Mutating a minibinder against a Knr4/Smi1-like protein

The target was a Knr4/Smi1-like domain-containing protein from an unclassified Methylomonas, possibly a single domain of it. Its binding site combined loops with parts of strands and a helix, and offered aromatic, aliphatic and charged side chains.

Target sequence: MRERAMETEIIESAVPLSESDIERIEERIGIKLPSELKMFLLKSNGGKPKPDTVCFEGEYFDSVAFFYGEEFRSYVSDLILSTENYRDLIPGHYLPFGESLGGNVYCLSLKDEDYGAVYYWDHEMANYDGEPWEENMTKLSNALSEFIDGLHEECA

Starting binder, 66 residues: MSKKERFKKYEAFKIANRYYYEKLGGDIPDDEEAYHYVKYDYPDEVEEFFENPSEEALEKFRELLK

Computed backbone of the complex, before any changes:
Amino acid sequence: MRERAMETEIIESAVPLSESDIERIEERIGIKLPSELKMFLLKSNGGKPKPDTVCFEGEYFDSVAFFYGEEFRSYVSDLILSTENYRDLIPGHYLPFGESLGGNVYCLSLKDEDYGAVYYWDHEMANYDGEPWEENMTKLSNALSEFIDGLHEECA
Amino acid sequence: MSKKERFKKYEAFKIANRYYYEKLGGDIPDDEEAYHYVKYDYPDEVEEFFENPSEEALEKFRELLK
Repeated sequence: MRERAMETEIIESAVPLSESDIERIEERIGIKLPSELKMFLLKSNGGKPKPDTVCFEGEYFDSVAFFYGEEFRSYVSDLILSTENYRDLIPGHYLPFGESLGGNVYCLSLKDEDYGAVYYWDHEMANYDGEPWEENMTKLSNALSEFIDGLHEECA
Repeated sequence: MSKKERFKKYEAFKIANRYYYEKLGGDIPDDEEAYHYVKYDYPDEVEEFFENPSEEALEKFRELLK
């Protein structure tokens, strides 16, 4: 028996990207996008999730303000620009894909051991005086789809 | 400029651009326009937001976005 679950809706997305747009992004940033992020962008070019609350270990953790995309005039939501701006702040084996309102960043792991897992970069605990470190990274989910499907209106 | 200062300046413009995105009906101002809009709405805070934003200034603006 299958139960219907409330699905997370993505609102305020730009025009969906084409395969050639994805290839252009990958060439620009020098990183192959994890397949779930590619599939996401082909369907929803950026946007805001509804519901938007991240629960971690059963408690409120943060929210998703928006996912990055490629927009005609929106460079602040831009995946390429954000990747470049965080290059020396987030360890290089993480790919930024979205943000909280408080300036914290959601990333996909590019590491072999957990490729495509969702991590959270806490800007208050980042190393601004040296190489980016792992101390401010928190693993939230094993995959992007799990992360998005796990968003809530509130935590129990 | 330190990495922390660069981060804070980037955050200030992202906050302003997101805030005015809704007010402009889906158009995001460039940096000059964002500065002008903040100067008009928050004249006493505009230099704090963009020249050397403090954590307090960033949090004030974030709260406007809810």

All structures and binding effects described here were computed, and none was measured. Each mutant was made from, and compared with, the template, meaning the best binder so far. Initially, the binder met the target mainly through helix 1, where Phe7 lay against target Tyr86, Leu89, Trp121, His123 and Tyr128.

The first mutant, K4L, changed a helix 1 lysine that rested on target Tyr128. Against the template, predicted binding was worse. No reliable pose emerged, so the contacts could not explain why, and the starting design remained the template.

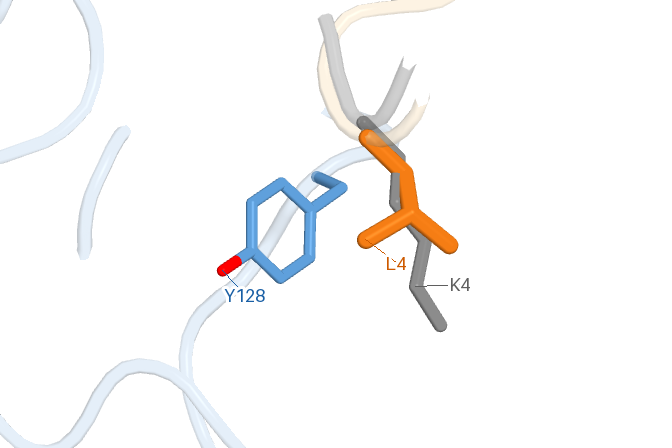
K4L near target Tyr128, with the old side chain gray, the new one orange and the target's residues blue. Dashes in these pictures mark polar contacts in a single prediction; only those that persist from model to model count as bonds in the text.

R18Y replaced a helix 1 arginine that formed a salt bridge with target Glu99 and touched Leu101. Predicted affinity turned out lower. The binder could not be placed with confidence; a rigid aromatic ring may have suited the position less than a flexible chain.

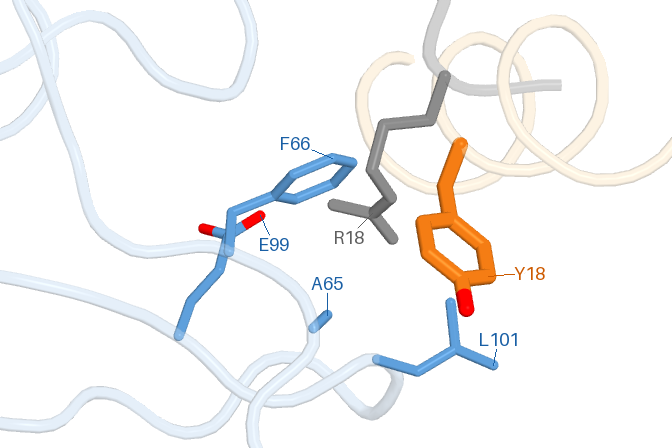
R18Y with target Phe66, Glu99 and Leu101.

K14W and R62T came together. Binder Lys14, in helix 1, lay against target Val76, hydrogen-bonded to Tyr86 and paired with the charge of Glu99, while binder Arg62, in helix 4, hydrogen-bonded to the backbone of target Leu101 and Gly102. Once both were made, the modelled interaction was severely undermined. The pose was uncertain. Tryptophan cannot form a salt bridge and threonine has little reach, but neither could be blamed alone.

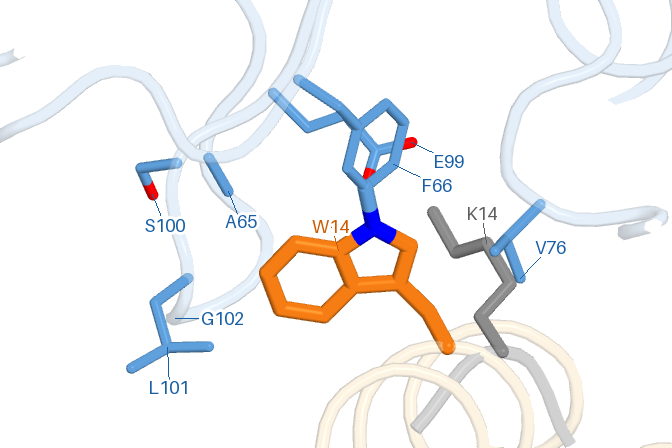
K14W with target residues including Val76, Glu99 and Leu101.

E11S removed a helix 1 glutamate lying near the like charge of target Glu99. In the model, this left the binder much worse at binding. Relieving repulsion might have been expected to help, and without a dependable pose the loss went unexplained.

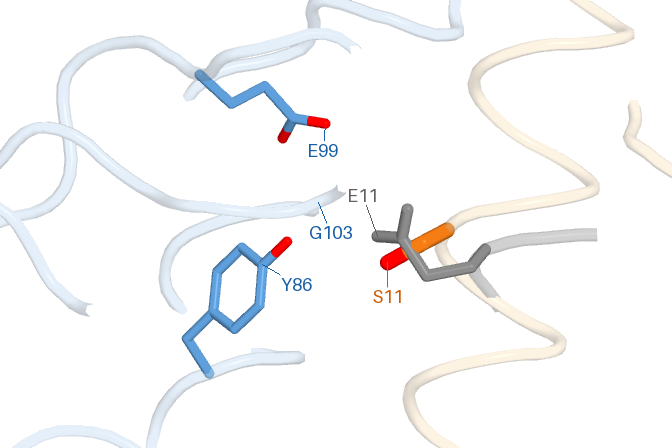
E11S with target Tyr86, Glu99 and Gly103.

Y10M changed a helix 1 tyrosine that hydrogen-bonded to target Ser82 and Asn85 and lay against Asn85 and Tyr86. Compared with the template, the mutant was predicted to bind better, and it became the new template. Met10 gave up the hydrogen bonds but kept the packing, suggesting that a pliable nonpolar chain fitted this target helix better than a ring with a hydroxyl.

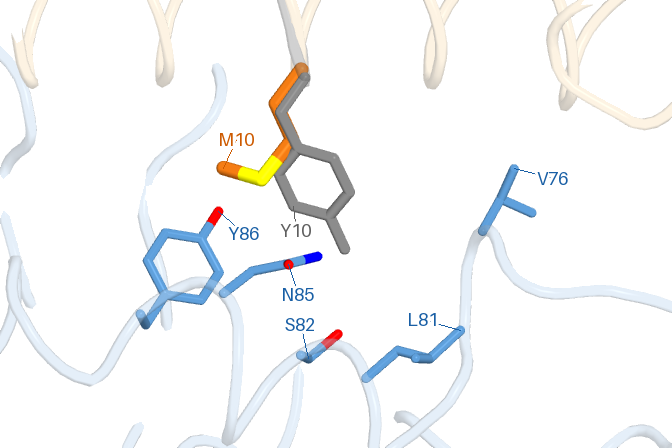
Y10M with target Ser82, Asn85 and Tyr86.

N17V and R18M were combined in helix 1, where Asn17 touched target Val76 and Arg18 now rested on target Phe66. Computed affinity turned out far higher, and both mutations joined Y10M in the template. Val17 stayed against target Val76, and Met18 met Leu101. Elsewhere, binder Phe13 reached target Val76, and binder Asp30 gained packing and a salt bridge with target Arg73. Matching nonpolar side chains to nonpolar partners probably helped, although the credit could not be divided.

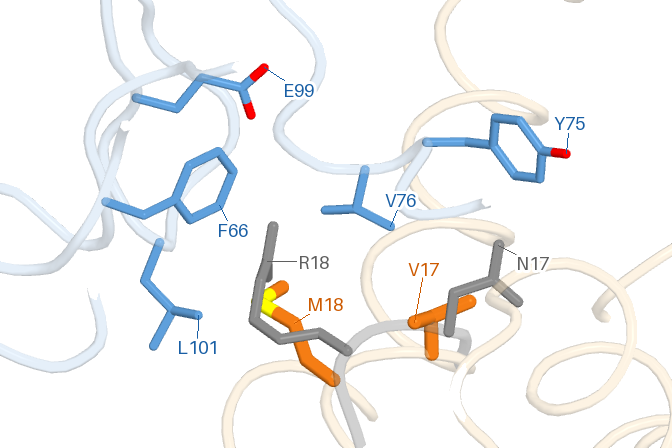
N17V and R18M with target Phe66, Val76 and Leu101.

F13L altered the helix 1 phenylalanine lying on target Val76. With this mutation, the predicted interaction was greatly weakened. Leu13 still touched Val76, but binder Arg62 lost its hydrogen bond to target Leu101. The larger ring may have helped to seat the binder as a whole.

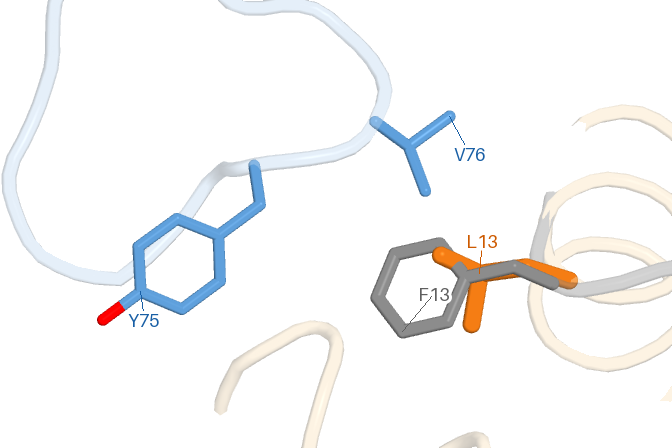
F13L with target Tyr75 and Val76.

D31P was paired with V38A in helix 2. Binder Asp31 made a backbone-to-backbone hydrogen bond with target Arg73, nestled against Ser74 and Tyr75, and hydrogen-bonded to the backbone of Tyr75 and Val76; binder Val38 had no lasting target contact. The pair appeared to leave the modelled binder much worse at binding. Neither new residue held the target, and binder Asp30 and Glu32 lost Arg73 and Tyr75, although Glu11 gained target Gly103. Proline lacks both a backbone NH and a carboxylate, a plausible cause, but V38A may have contributed.

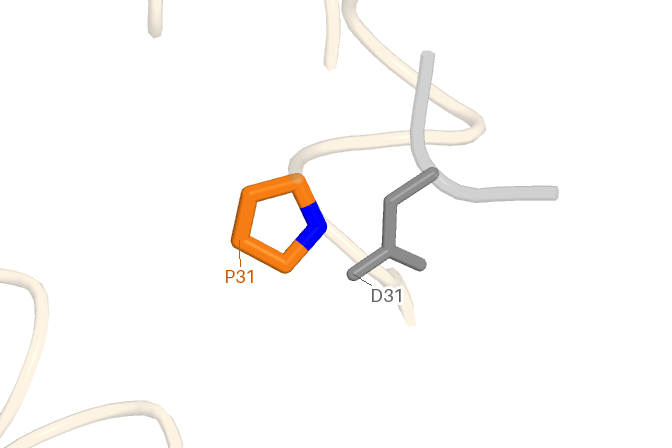
D31P, with the old binder laid onto the new pose and no target residue near enough to draw.

D31I alone put a branched hydrocarbon in place of the aspartate that held this target loop. Relative to the template, predicted binding was far worse. Ile31 kept only packing against target Tyr75, and binder Phe7, Phe13 and Glu32 also lost contacts. Nonpolar bulk apparently could not substitute for hydrogen bonds.

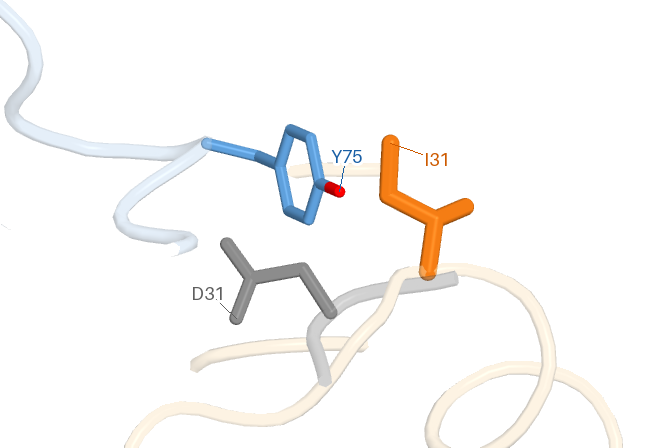
D31I with target Tyr75, the old binder laid onto the new pose.

D31N exchanged the same loop-binding carboxylate for an amide of similar size. Predicted affinity came out lower. Asn31 touched only target Ser74, and binder Asp30 and Glu32 lost their partners. The milder loss suggested that size and polarity counted, but that the loop's backbone NH groups preferred a charged acceptor.

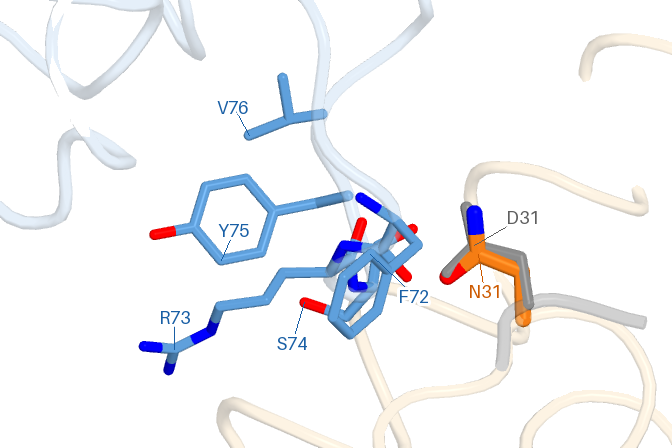
D31N with target Arg73, Ser74, Tyr75 and Val76.

F13I and I28A changed the ring on target Val76 and a binder loop residue with no persistent target contact. Once they were made, the computed interaction was weakened. Ile13 had no stable partner, Ala28 grazed target Arg73, and binder Asp31 lost its backbone bond to Arg73. This was consistent with a need for the ring, though the mutations were not separated.

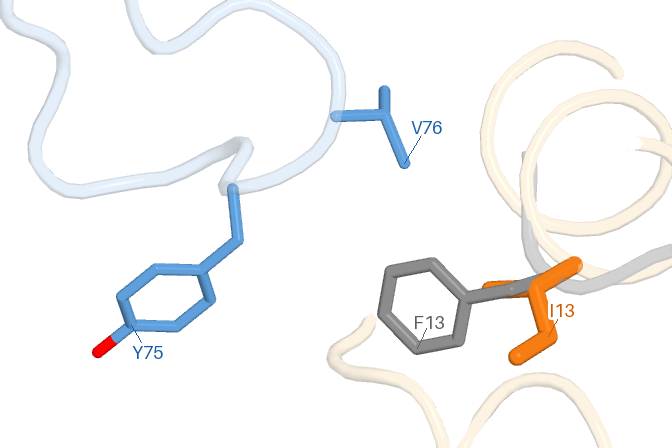
F13I with target Tyr75 and Val76.

K4L and F13I together replaced the residues resting on target Tyr128 and Val76, respectively. In the model, the mutant bound much less well. Leu4 kept Tyr128, but Ile13 met Tyr75 instead of Val76, and binder Asp30 and Asp31 lost their links to target Arg73. Position 13 may have supported the neighboring loop contacts, although K4L had also been unfavorable alone in the starting design.

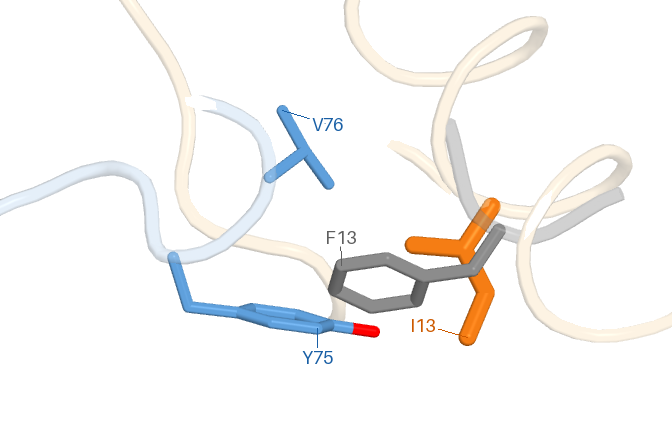
F13I with target Tyr75 and Val76.

D31K reversed the charge of the aspartate bonded to the target backbone at Arg73, Tyr75 and Val76. Set against the template, predicted binding was far worse. Lys31 only brushed Tyr75, and binder Asp30 and Glu32 again lost hold. A long, positive side chain could not accept hydrogen bonds, and may have been repelled by target Arg73.

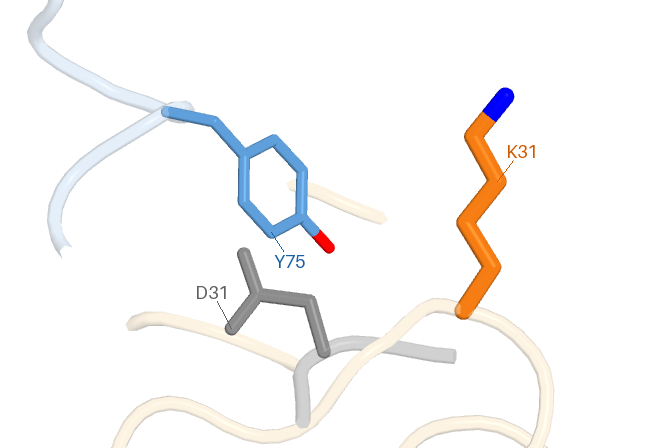
D31K with target Tyr75, the old binder laid onto the new pose.

L65R changed a helix 4 leucine lying against target Leu101. Computed affinity turned out much lower. Arg65 scarcely reached Leu101, and binder Arg62 lost its hydrogen bond to that residue's backbone. The charge probably disrupted a hydrophobic patch.

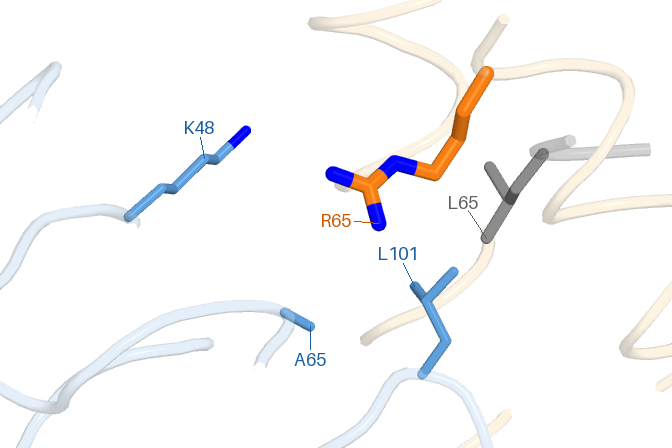
L65R with target Lys48, Ala65 and Leu101.

V17L lengthened the helix 1 side chain touching target Val76. Once it was made, the predicted interaction was badly undermined. Leu17 kept Val76, but binder Phe13 moved from Val76 to Tyr75, and the contacts of binder Asp30 and Asp31 with target Arg73 were eroded. The extra carbon seemed to crowd a snug fit.

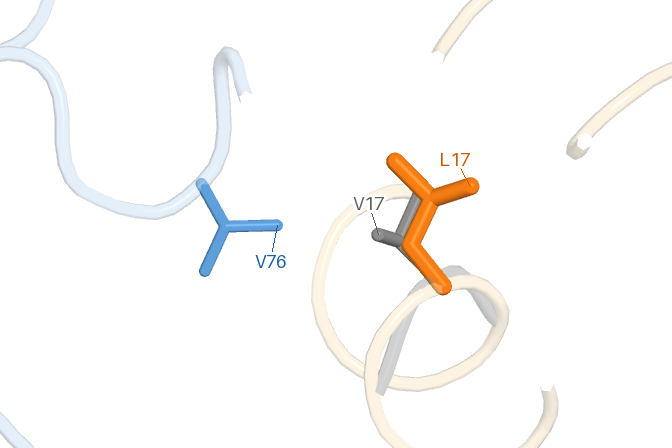
V17L with target Val76.

E11L and F13I replaced the glutamate near target Glu99 and the ring on target Val76. In the model, they left the binder far worse at binding. The pose shifted: Leu11 lay on target Gly102 and Gly103, Ile13 had no consistent contact, and binder Asp30 and Asp31 released Arg73. The new packing apparently did not offset these losses, which could have come from either mutation.

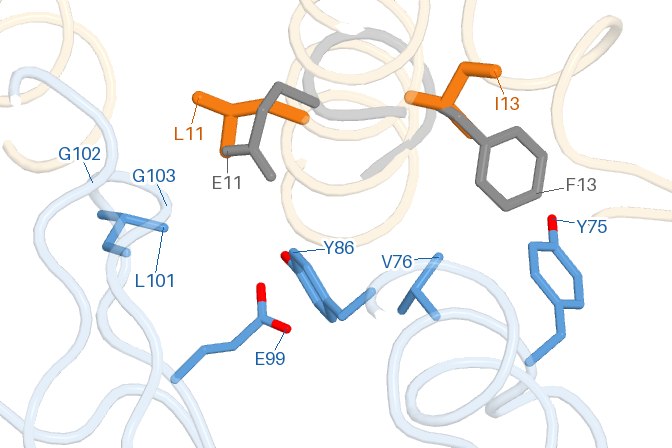
E11L and F13I with target Val76, Glu99, Gly102 and Gly103.

R62S shortened the helix 4 arginine that lay on target Gly102 and hydrogen-bonded to the backbone there and at Leu101. Compared with the template, predicted binding was worse. Ser62 made only glancing contact with Leu101, while binder Glu11 gained target Gly103. Serine, like threonine, was presumably too short to reach the backbone carbonyls.

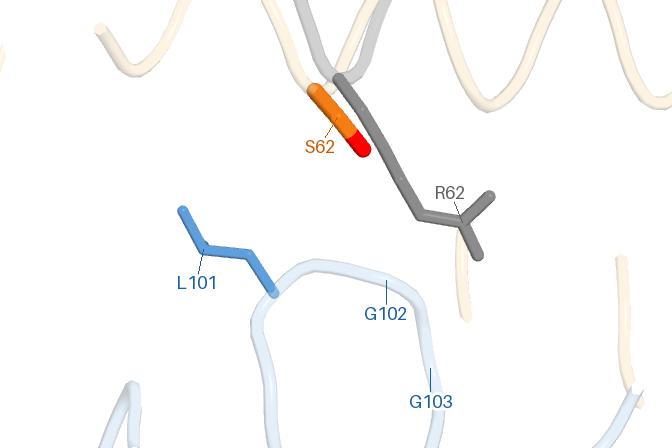
R62S with target Leu101, Gly102 and Gly103.

E11M substituted a flexible, uncharged chain for the glutamate near target Glu99. Predicted affinity turned out far lower. Met11 touched target Gly103, but binder Asp30, Asp31 and Glu32 lost contacts with target Arg73 and Tyr75. Every replacement of Glu11 had accompanied a large loss, so it may have helped to orient the binder, though its own contacts did not show how.

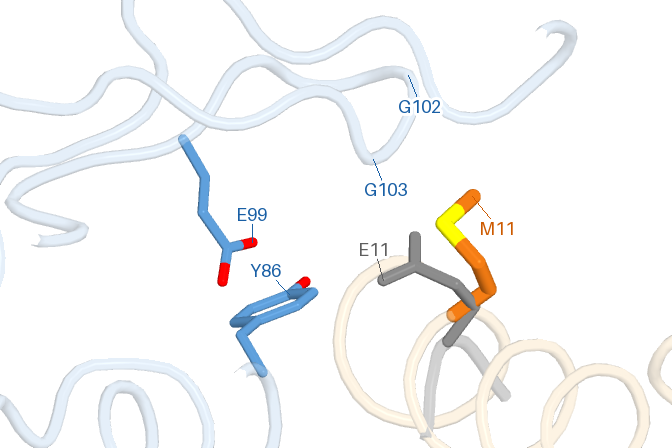
E11M with target Tyr86, Glu99, Gly102 and Gly103.

The best design overall therefore carried Y10M, N17V and R18M. It was predicted to bind far better than the starting design, with a confidently modelled interface.

Final binder: MSKKERFKKMEAFKIAVMYYYEKLGGDIPDDEEAYHYVKYDYPDEVEEFFENPSEEALEKFRELLK

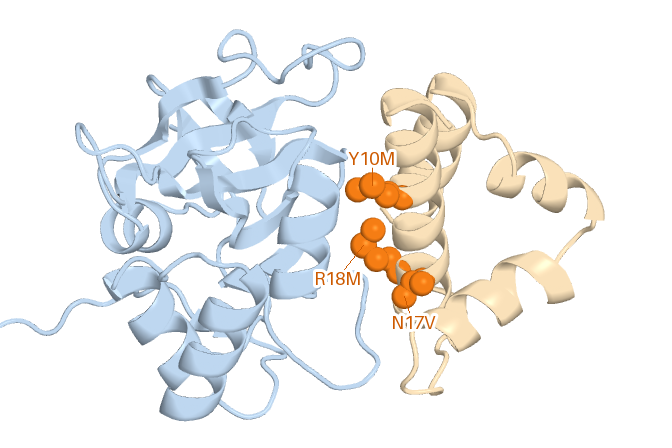
The final complex, with the target pale blue, the binder pale orange and the side chains that differ from the start as orange spheres.

The predictions favored nonpolar side chains of well-matched size: Met10 against target Asn85 and Tyr86, aromatic Phe13 and compact Val17 on target Val76, and Met18 and Leu65 on target Leu101. Among polar binder residues, they favored a short carboxylate at 31 for the backbone of the target's Arg73 to Val76 loop, and a long hydrogen-bond donor, Arg62, for the backbone at Leu101 and Gly102. Lys4 on target Tyr128 and Lys14 beside target Glu99 were best retained, although Lys14 was never changed alone. Binder Phe7 in the aromatic pocket, Lys3 and Arg6 at target Asp88, Glu22 at Lys48 and Asp30 at Arg73 also carried the modelled interface but went untested. The predictions argued against replacing Asp31, losing the ring at 13, enlarging 17, placing tyrosine at 18, shortening 62, putting arginine at 65, or removing Glu11 merely because it sat near a like charge.